Interviewer: The target is a bacterial MIP18 family-like domain-containing protein, with this sequence: MNTPKKKIQEIKNQLKQVLDPELKVNIVDLGLVYNIAYDLAQRKVHIQMTLTTIGCPLGPMIEKEVKEKLKDIEGIKEIEVELVWEPAWNQNMITEEGKQQLKFGW

The starting antibody Fv, numbered sequentially along each chain, is: VH: EVQLVESGGGLVQPGGSLRLSCAASGFTDNDYVITWVRQAPGKGLEWIGYIRYDLGTKYYASWAKSRSTISRDTSKNTVYLQMGSLRAEDMAVYYCARSSGNSPLPFDAWGQGTTVTVSS VL: AIRMTQSPSSFSASTGDRVTITCQASESILDTLSWYQQKPGKAPKLLIYYTDKLASGVPSRFSGSGSGTDFTLTISSLQPEDFATYYCAQLILGQDFYWVFGGGTKVEIK

A model of the two together, with the target as the first chain:
Amino acid sequence: MNTPKKKIQEIKNQLKQVLDPELKVNIVDLGLVYNIAYDLAQRKVHIQMTLTTIGCPLGPMIEKEVKEKLKDIEGIKEIEVELVWEPAWNQNMITEEGKQQLKFGW
Amino acid sequence: EVQLVESGGGLVQPGGSLRLSCAASGFTDNDYVITWVRQAPGKGLEWIGYIRYDLGTKYYASWAKSRSTISRDTSKNTVYLQMGSLRAEDMAVYYCARSSGNSPLPFDAWGQGTTVTVSS
Amino acid sequence: AIRMTQSPSSFSASTGDRVTITCQASESILDTLSWYQQKPGKAPKLLIYYTDKLASGVPSRFSGSGSGTDFTLTISSLQPEDFATYYCAQLILGQDFYWVFGGGTKVEIK
């Protein structure tokens, strides 16, 4: 049973394998993923997310890695990644898990 | 053992520029950050900016952005600070410092500093 | 921008004294603040990282604590080699990353 809610959770779990290359913490636990939408009829995922740095030249590379992590999920035909800058990201968006992961590299 | 050696200090004229080097050795990989910090005589530590050595991403203090460039030469394990439009308040000891691993990183190794004197 | 206020700016103390130095952020910050010791003519040296972790080789008389906006460095029994200036520092994360240093606390011999 692949309800939209279950599919969104599966997508979110896969996005936890995408690391921000500056902070070495996954983009979900950094709070960079603002919205995940799944259209069951079109089998389309729409990821609304931001980056920690405006104008980061790594934006296309991160978008590519997001698409790579999601491409093998059953029931997904199309993946759209939308970069947004509002609201501006800040450290209060980091999850408690993300805060602990920031310390593990030491 | 990690070592950092700054160089390129000396006497400069107002309105002139500086180009400092931070030569790094004893590193096992490129996963580190080099930070430039300065200290005016009798004053505290002031952050200038940093570069993530593996990615080349850079961040600057707001006061430094318009006149500073941090760069790297991966073939020489060296980071550079260029700063233009120098004034008396830029007279300081300039340090480079290393952070290894993930952010937010402590400065776990420091160079001995290089002194920049701005003539009046 | 987040500011760090370090207090006191200086004070005199005797060997054996318990010393407390505070660092206050203008807004809540991550639990990753670091403390540095600097002696005249020398580069700073890392003492404490991530608020309360001792750096390698640092004596156990040094300790750190705090959260939110208020952070403390404590020296339980001041030794002759501890007369120095102490700085706190924190990386602030956002659309631009930046480091903030406290203004320093000079510990002088009485």

Designer: Every structure and binding effect here is a computed prediction, presumably a reasonable guess, and none is measured.

Interviewer: What does VH T57I + VL L93F + VL D96N do?

Designer: It ranks far worse. In the parent sequence, VH T57 hydrogen-bonds to target E22, VL L93 rests against target L23 and W89, and VL D96 has no stable partner. Isoleucine cannot make that hydrogen bond and phenylalanine may fit poorly, but the variant has no reliable pose to test either idea.

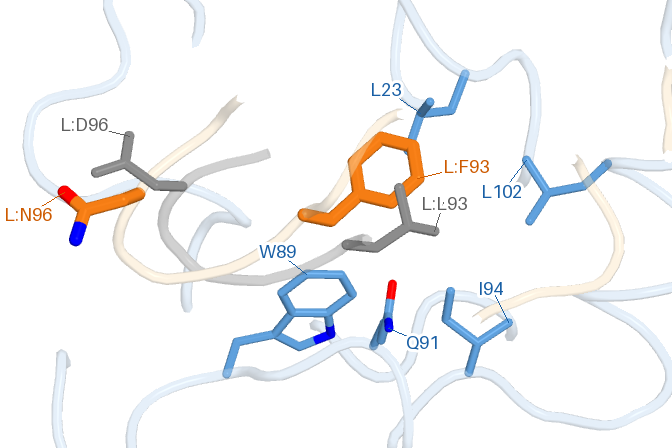
VL L93F and D96N near target L23, W89 and Q91, with old side chains gray, new ones orange and target residues blue. Dashes in these pictures mark polar contacts in a single prediction; a bond that most other predictions lack is treated as absent in the text.

Interviewer: And VL L30E + VL G94K?

Designer: Predicted affinity falls sharply, and the placement becomes uncertain. VL L30 in CDR-L1 lies against target Q91 and K99, while VL G94 grazes target T52, W89 and N90. Charged side chains may suit these close quarters poorly.

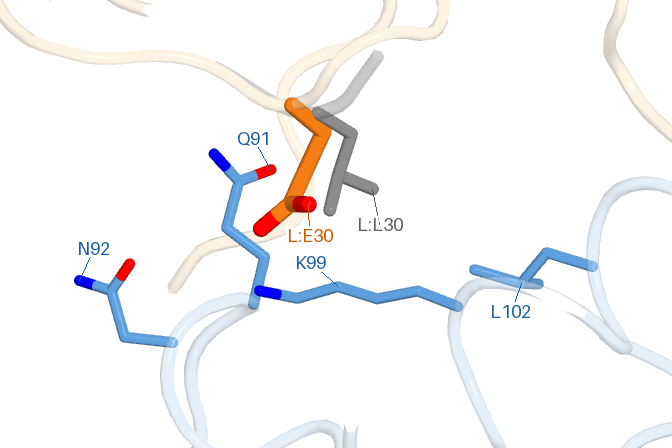
VL L30E laid onto the earlier pose, near target Q91, N92, K99 and L102.

Interviewer: What about VH Y59H alone?

Designer: It ranks better and becomes the parent sequence. This CDR-H2 position trades tyrosine's contact with target T53 for a histidine hydrogen bond to target E22. A compact donor beside that carboxylate plausibly outweighs the contacts lost elsewhere, at VH N102 and VL S28.

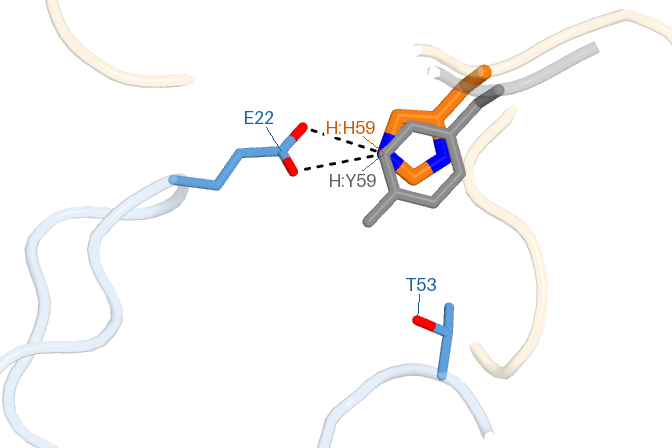
VH Y59H with target E22 and T53.

Interviewer: How does VH Y50F + VH T57S + VL F97I fare?

Designer: It is predicted to bind worse. VH F50 lacks the hydroxyl that bonded to target E22, though VH S57 now bonds there in place of threonine's contact with target L58. VL F97 lay against target E22, L23 and T52, whereas isoleucine hardly reaches the surface. Losing that ring may be part of the cost.

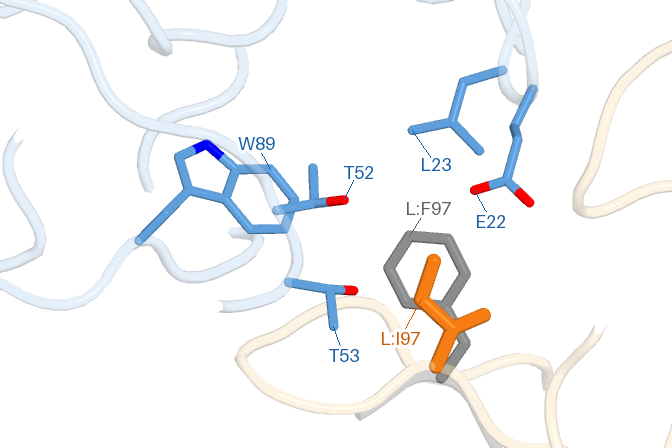
VL F97I with target E22, L23, T52, T53 and W89.

Interviewer: Next is VH Y50L + VH T57F + VL L30D.

Designer: The predicted effect is strongly negative, with no dependable pose. The mutations remove VH Y50's donor to target E22, add bulk where VH T57 meets target L58, and again put an acid at VL 30. Any of these could be responsible.

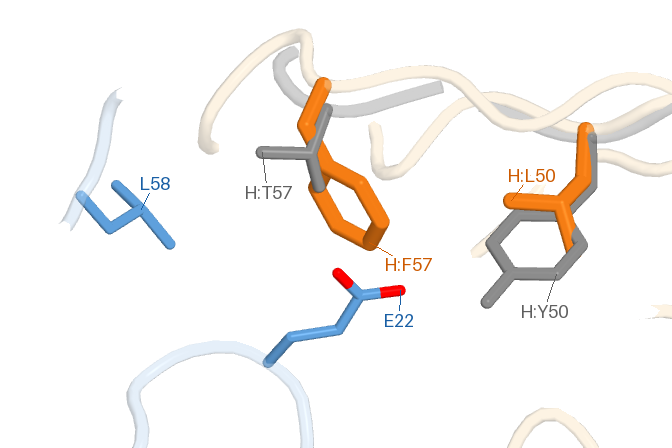
VH T57F and Y50L laid onto the earlier pose, near target E22 and L58.

Interviewer: And VH N102I + VL Y50W + VL Q95L?

Designer: That ranks worse. VH 102 in CDR-H3 loses its contact with target K24. VL W50 touches target K103 and F104 but gives up tyrosine's hydrogen bond to the target L102 backbone. VL L95 adds target I54 to its contact with A88. The extra hydrophobic contact apparently doesn't repay the losses.

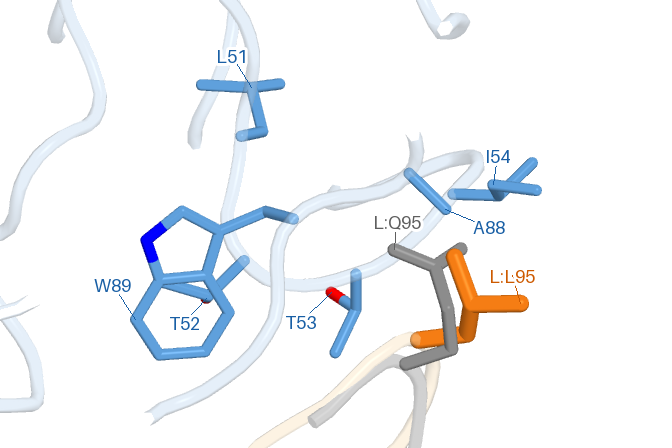
VL Q95L with target T52, T53, I54, A88 and W89.

Interviewer: What happens with VH N102G + VL L93M?

Designer: Predicted affinity rises, and both mutations are carried forward. VL M93 in CDR-L3 keeps leucine's contacts with target L23 and W89, and gains side-chain contact and a backbone-to-backbone hydrogen bond with target Q91. VH G102 only skims target E22 through K24. Flexible methionine may settle in better, or glycine may ease its loop.

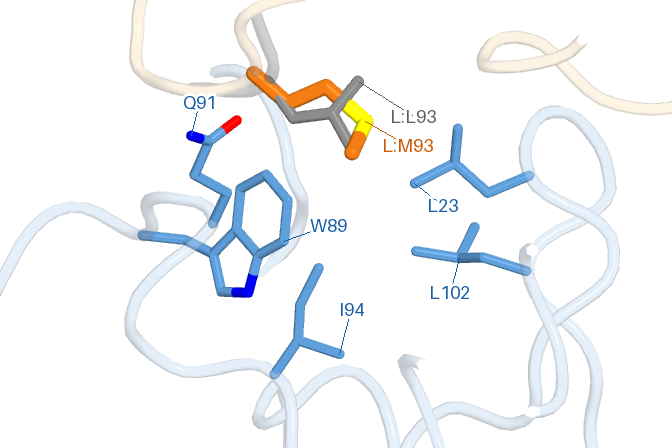
VL L93M with target L23, W89, Q91, I94 and L102.

Interviewer: Then VH S103T + VL L30I?

Designer: It ranks about the same, so the parent sequence stays. VL I30 retains the contacts with target Q91 and K99, suggesting that another aliphatic residue serves there. VH T103 reaches target L102, which serine did not, but VH P104 and VL Y50 lose their contacts with it.

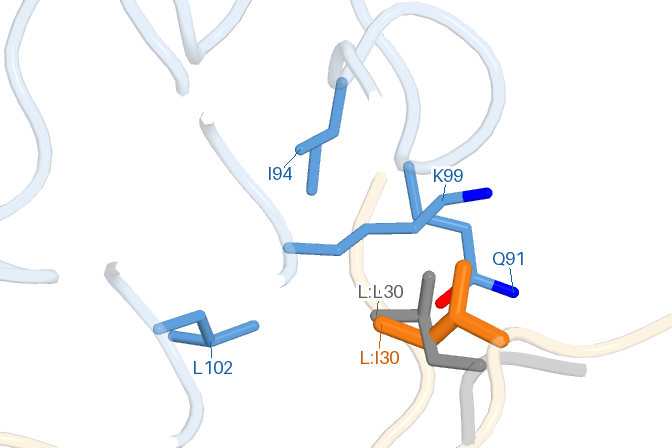
VL L30I with target Q91, I94, K99 and L102.

Interviewer: What does VH N30R do?

Designer: The predicted effect is neutral, and it isn't kept. Neither residue at this CDR-H1 position holds a steady contact. A salt bridge from VH D54 to target K24 disappears without evident cost.

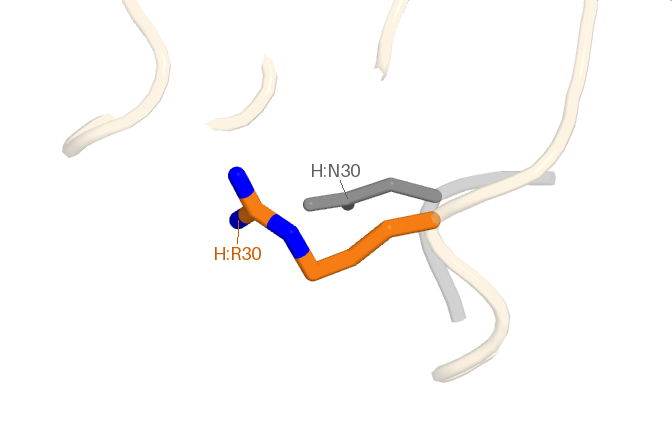
VH N30R, with no target residue close enough to draw.

Interviewer: And VH Y50W + VL Y50H?

Designer: Predicted affinity is essentially unchanged, so the parent sequence stands. VH W50 loses the hydrogen bond to target E22, but VH T57 picks one up, perhaps compensating. VL H50 stays against target K103 without bonding to the target L102 backbone. Neither tyrosine looks indispensable.

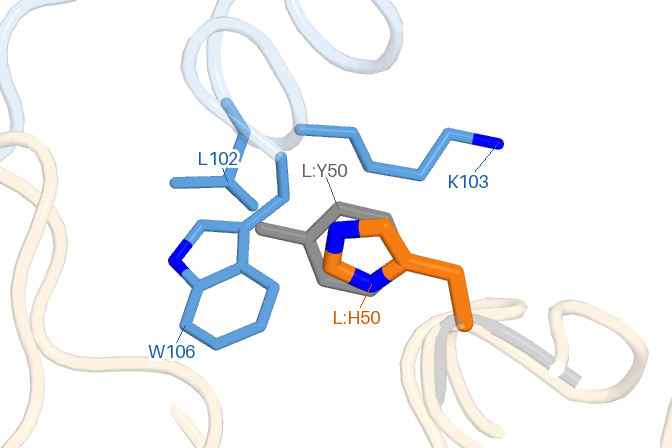
VL Y50H with target L102, K103 and W106.

Interviewer: How about VH G102A + VL I29F?

Designer: The pair is predicted to impair binding. Alanine makes firmer contact with target L23 and K24 than glycine did, and VH S103 gains hydrogen bonds to target E22. VL 29 only brushes target Q91 either way. The contacts don't explain the decline, though either mutation might strain its loop.

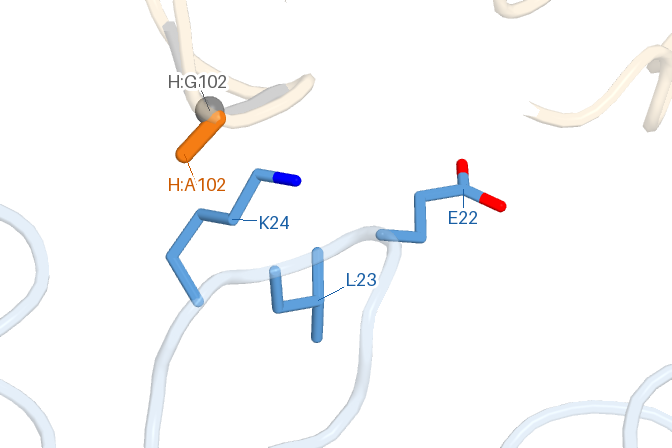
VH G102A with target E22, L23 and K24.

Interviewer: What about VH Y50A + VH S103G + VL F97W?

Designer: This variant is predicted to bind better and becomes the parent sequence. VL W97 covers target E22, L23, T52 and T53, where phenylalanine met L23, T52 and W89. VH A50 gives up its bond to target E22, and VH 103 remains marginal. Elsewhere, VH R52 gains a hydrogen bond to the target P21 backbone and joins VH D31 against target W106. The smaller residues may make room for the broad indole, though no mutation is isolated.

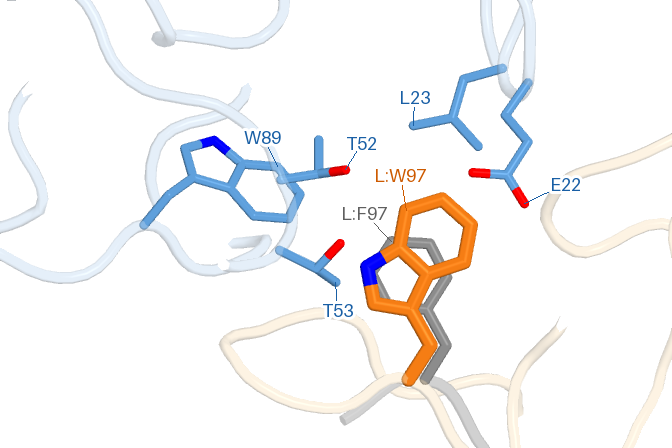
VL F97W with target E22, L23, T52, T53 and W89.

Interviewer: And the reversions VH G102N + VL M93L + VL W97F?

Designer: Predicted affinity falls. VH N102 regains target K24, but VL L93 loses side-chain contact with target Q91, and VL F97 no longer covers target E22 and T53. VH R52 also loses its bonds to the target backbone. This supports the three parent residues as a group.

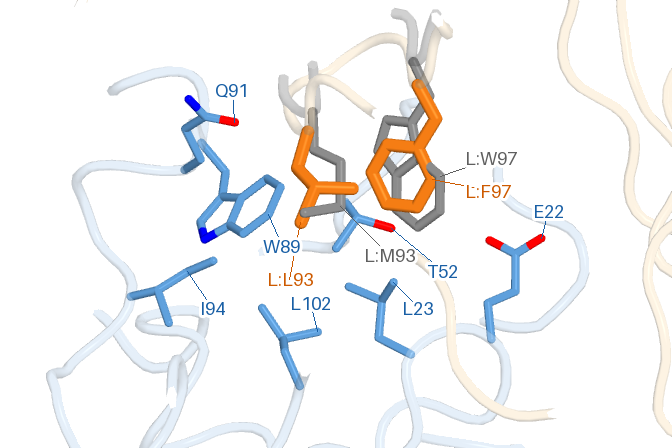
VL M93L and W97F with target E22, L23, T52, W89 and Q91.

Interviewer: What does VH G103N do alone?

Designer: It ranks worse. Like glycine, asparagine only grazes the target, yet VH D31 and VH R52 lose target W106, and VH H59 sits less closely against target E22. Serine and threonine ranked alike earlier, but in this parent sequence glycine may allow a loop shape that seats those other residues.

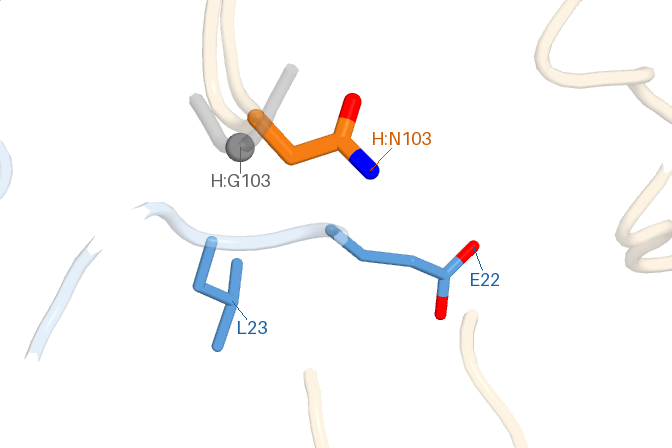
VH G103N with target E22 and L23.

Interviewer: And VH P104L?

Designer: It is predicted to bind far worse. Leucine keeps proline's contact with target L102 and adds L23, but VH D31 and VH R52 lose target W106, and VH R52's bond to target P21 goes too. Proline restricts the backbone, so it probably helps hold CDR-H3 in shape.

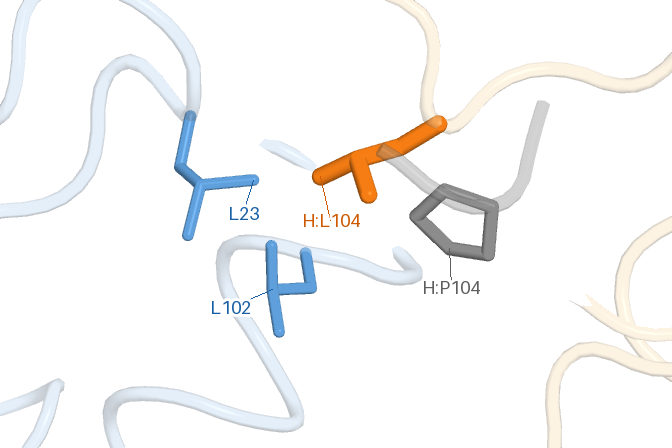
VH P104L with target L23 and L102.

Interviewer: What about VH R52W + VH P104F?

Designer: The predicted effect is negative. VH W52 escapes arginine's like-charge proximity to target K24 and still bonds to the target E22 backbone, but loses target P21 and W106. VH F104 still touches target L102. Losing proline may again matter, although the decline is milder than with leucine alone.

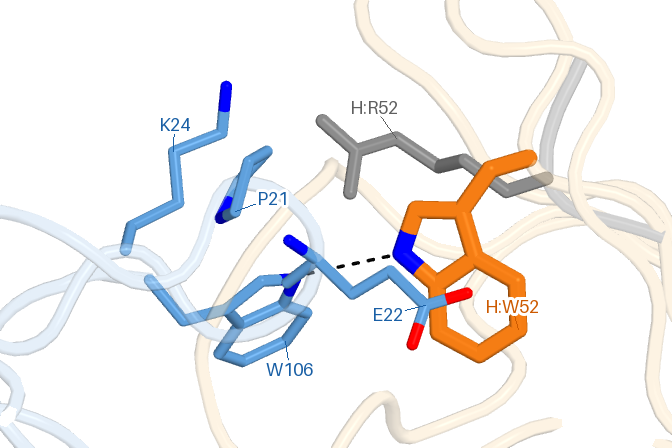
VH R52W with target P21, E22, K24 and W106.

Interviewer: And VL L91V + VL I92V?

Designer: It ranks far worse. Both positions scarcely touch target Q91, before or after. VL Q95 gains a bond to the target I54 backbone, but VH D31, R52 and H59 all lose contacts. The larger side chains may support CDR-L3 and its fit against VH from within.

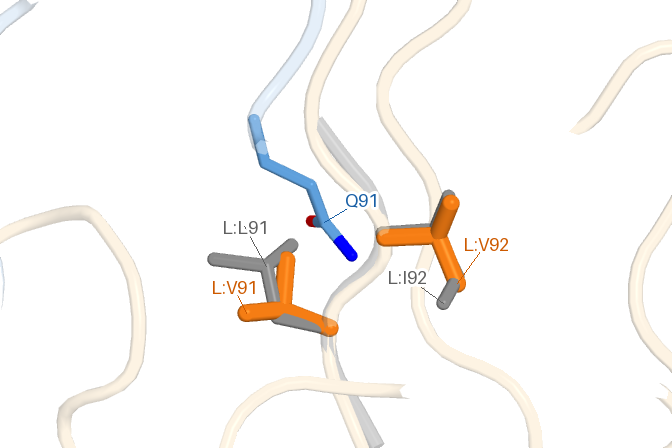
VL L91V and I92V with target Q91.

Interviewer: Which design ranks best overall?

Designer: The one carrying VH Y50A + Y59H + N102G + S103G and VL L93M + F97W. It ranks far better than the start, with a confidently predicted interface: VH: EVQLVESGGGLVQPGGSLRLSCAASGFTDNDYVITWVRQAPGKGLEWIGAIRYDLGTKHYASWAKSRSTISRDTSKNTVYLQMGSLRAEDMAVYYCARSSGGGPLPFDAWGQGTTVTVSS VL: AIRMTQSPSSFSASTGDRVTITCQASESILDTLSWYQQKPGKAPKLLIYYTDKLASGVPSRFSGSGSGTDFTLTISSLQPEDFATYYCAQLIMGQDWYWVFGGGTKVEIK

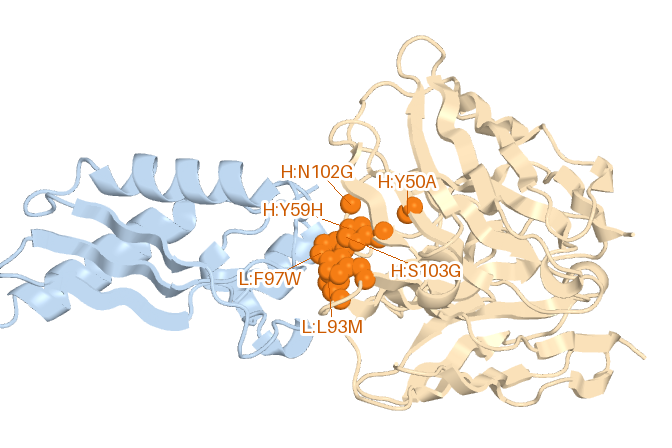
The final complex, target pale blue and binder pale orange, with side chains that differ from the start as orange spheres.

Interviewer: So what does this target want from a binder?

Designer: The predictions favor hydrogen-bond donors around target P21 and E22: VH H59 and T57 for the carboxylate, and VH R52 for the backbone. They favor a broad aromatic at VL 97 over target L23, T52 and T53, and flexible methionine at VL 93 against target L23, W89 and Q91. VL 30 suits an aliphatic residue, and VL 50 a ring against target K103. VH D31 and VL D31 pair with target K24 and K103, and VH L105 meets target W106, though these three are never varied.

In CDR-H3, the predictions favor glycines at VH 102 and 103, followed by proline against target L102. They disfavor replacing that proline, trimming VL L91 and I92 together, and combinations with an acid at VL 30. An added contact is no gain if it disturbs the loops that position the rest.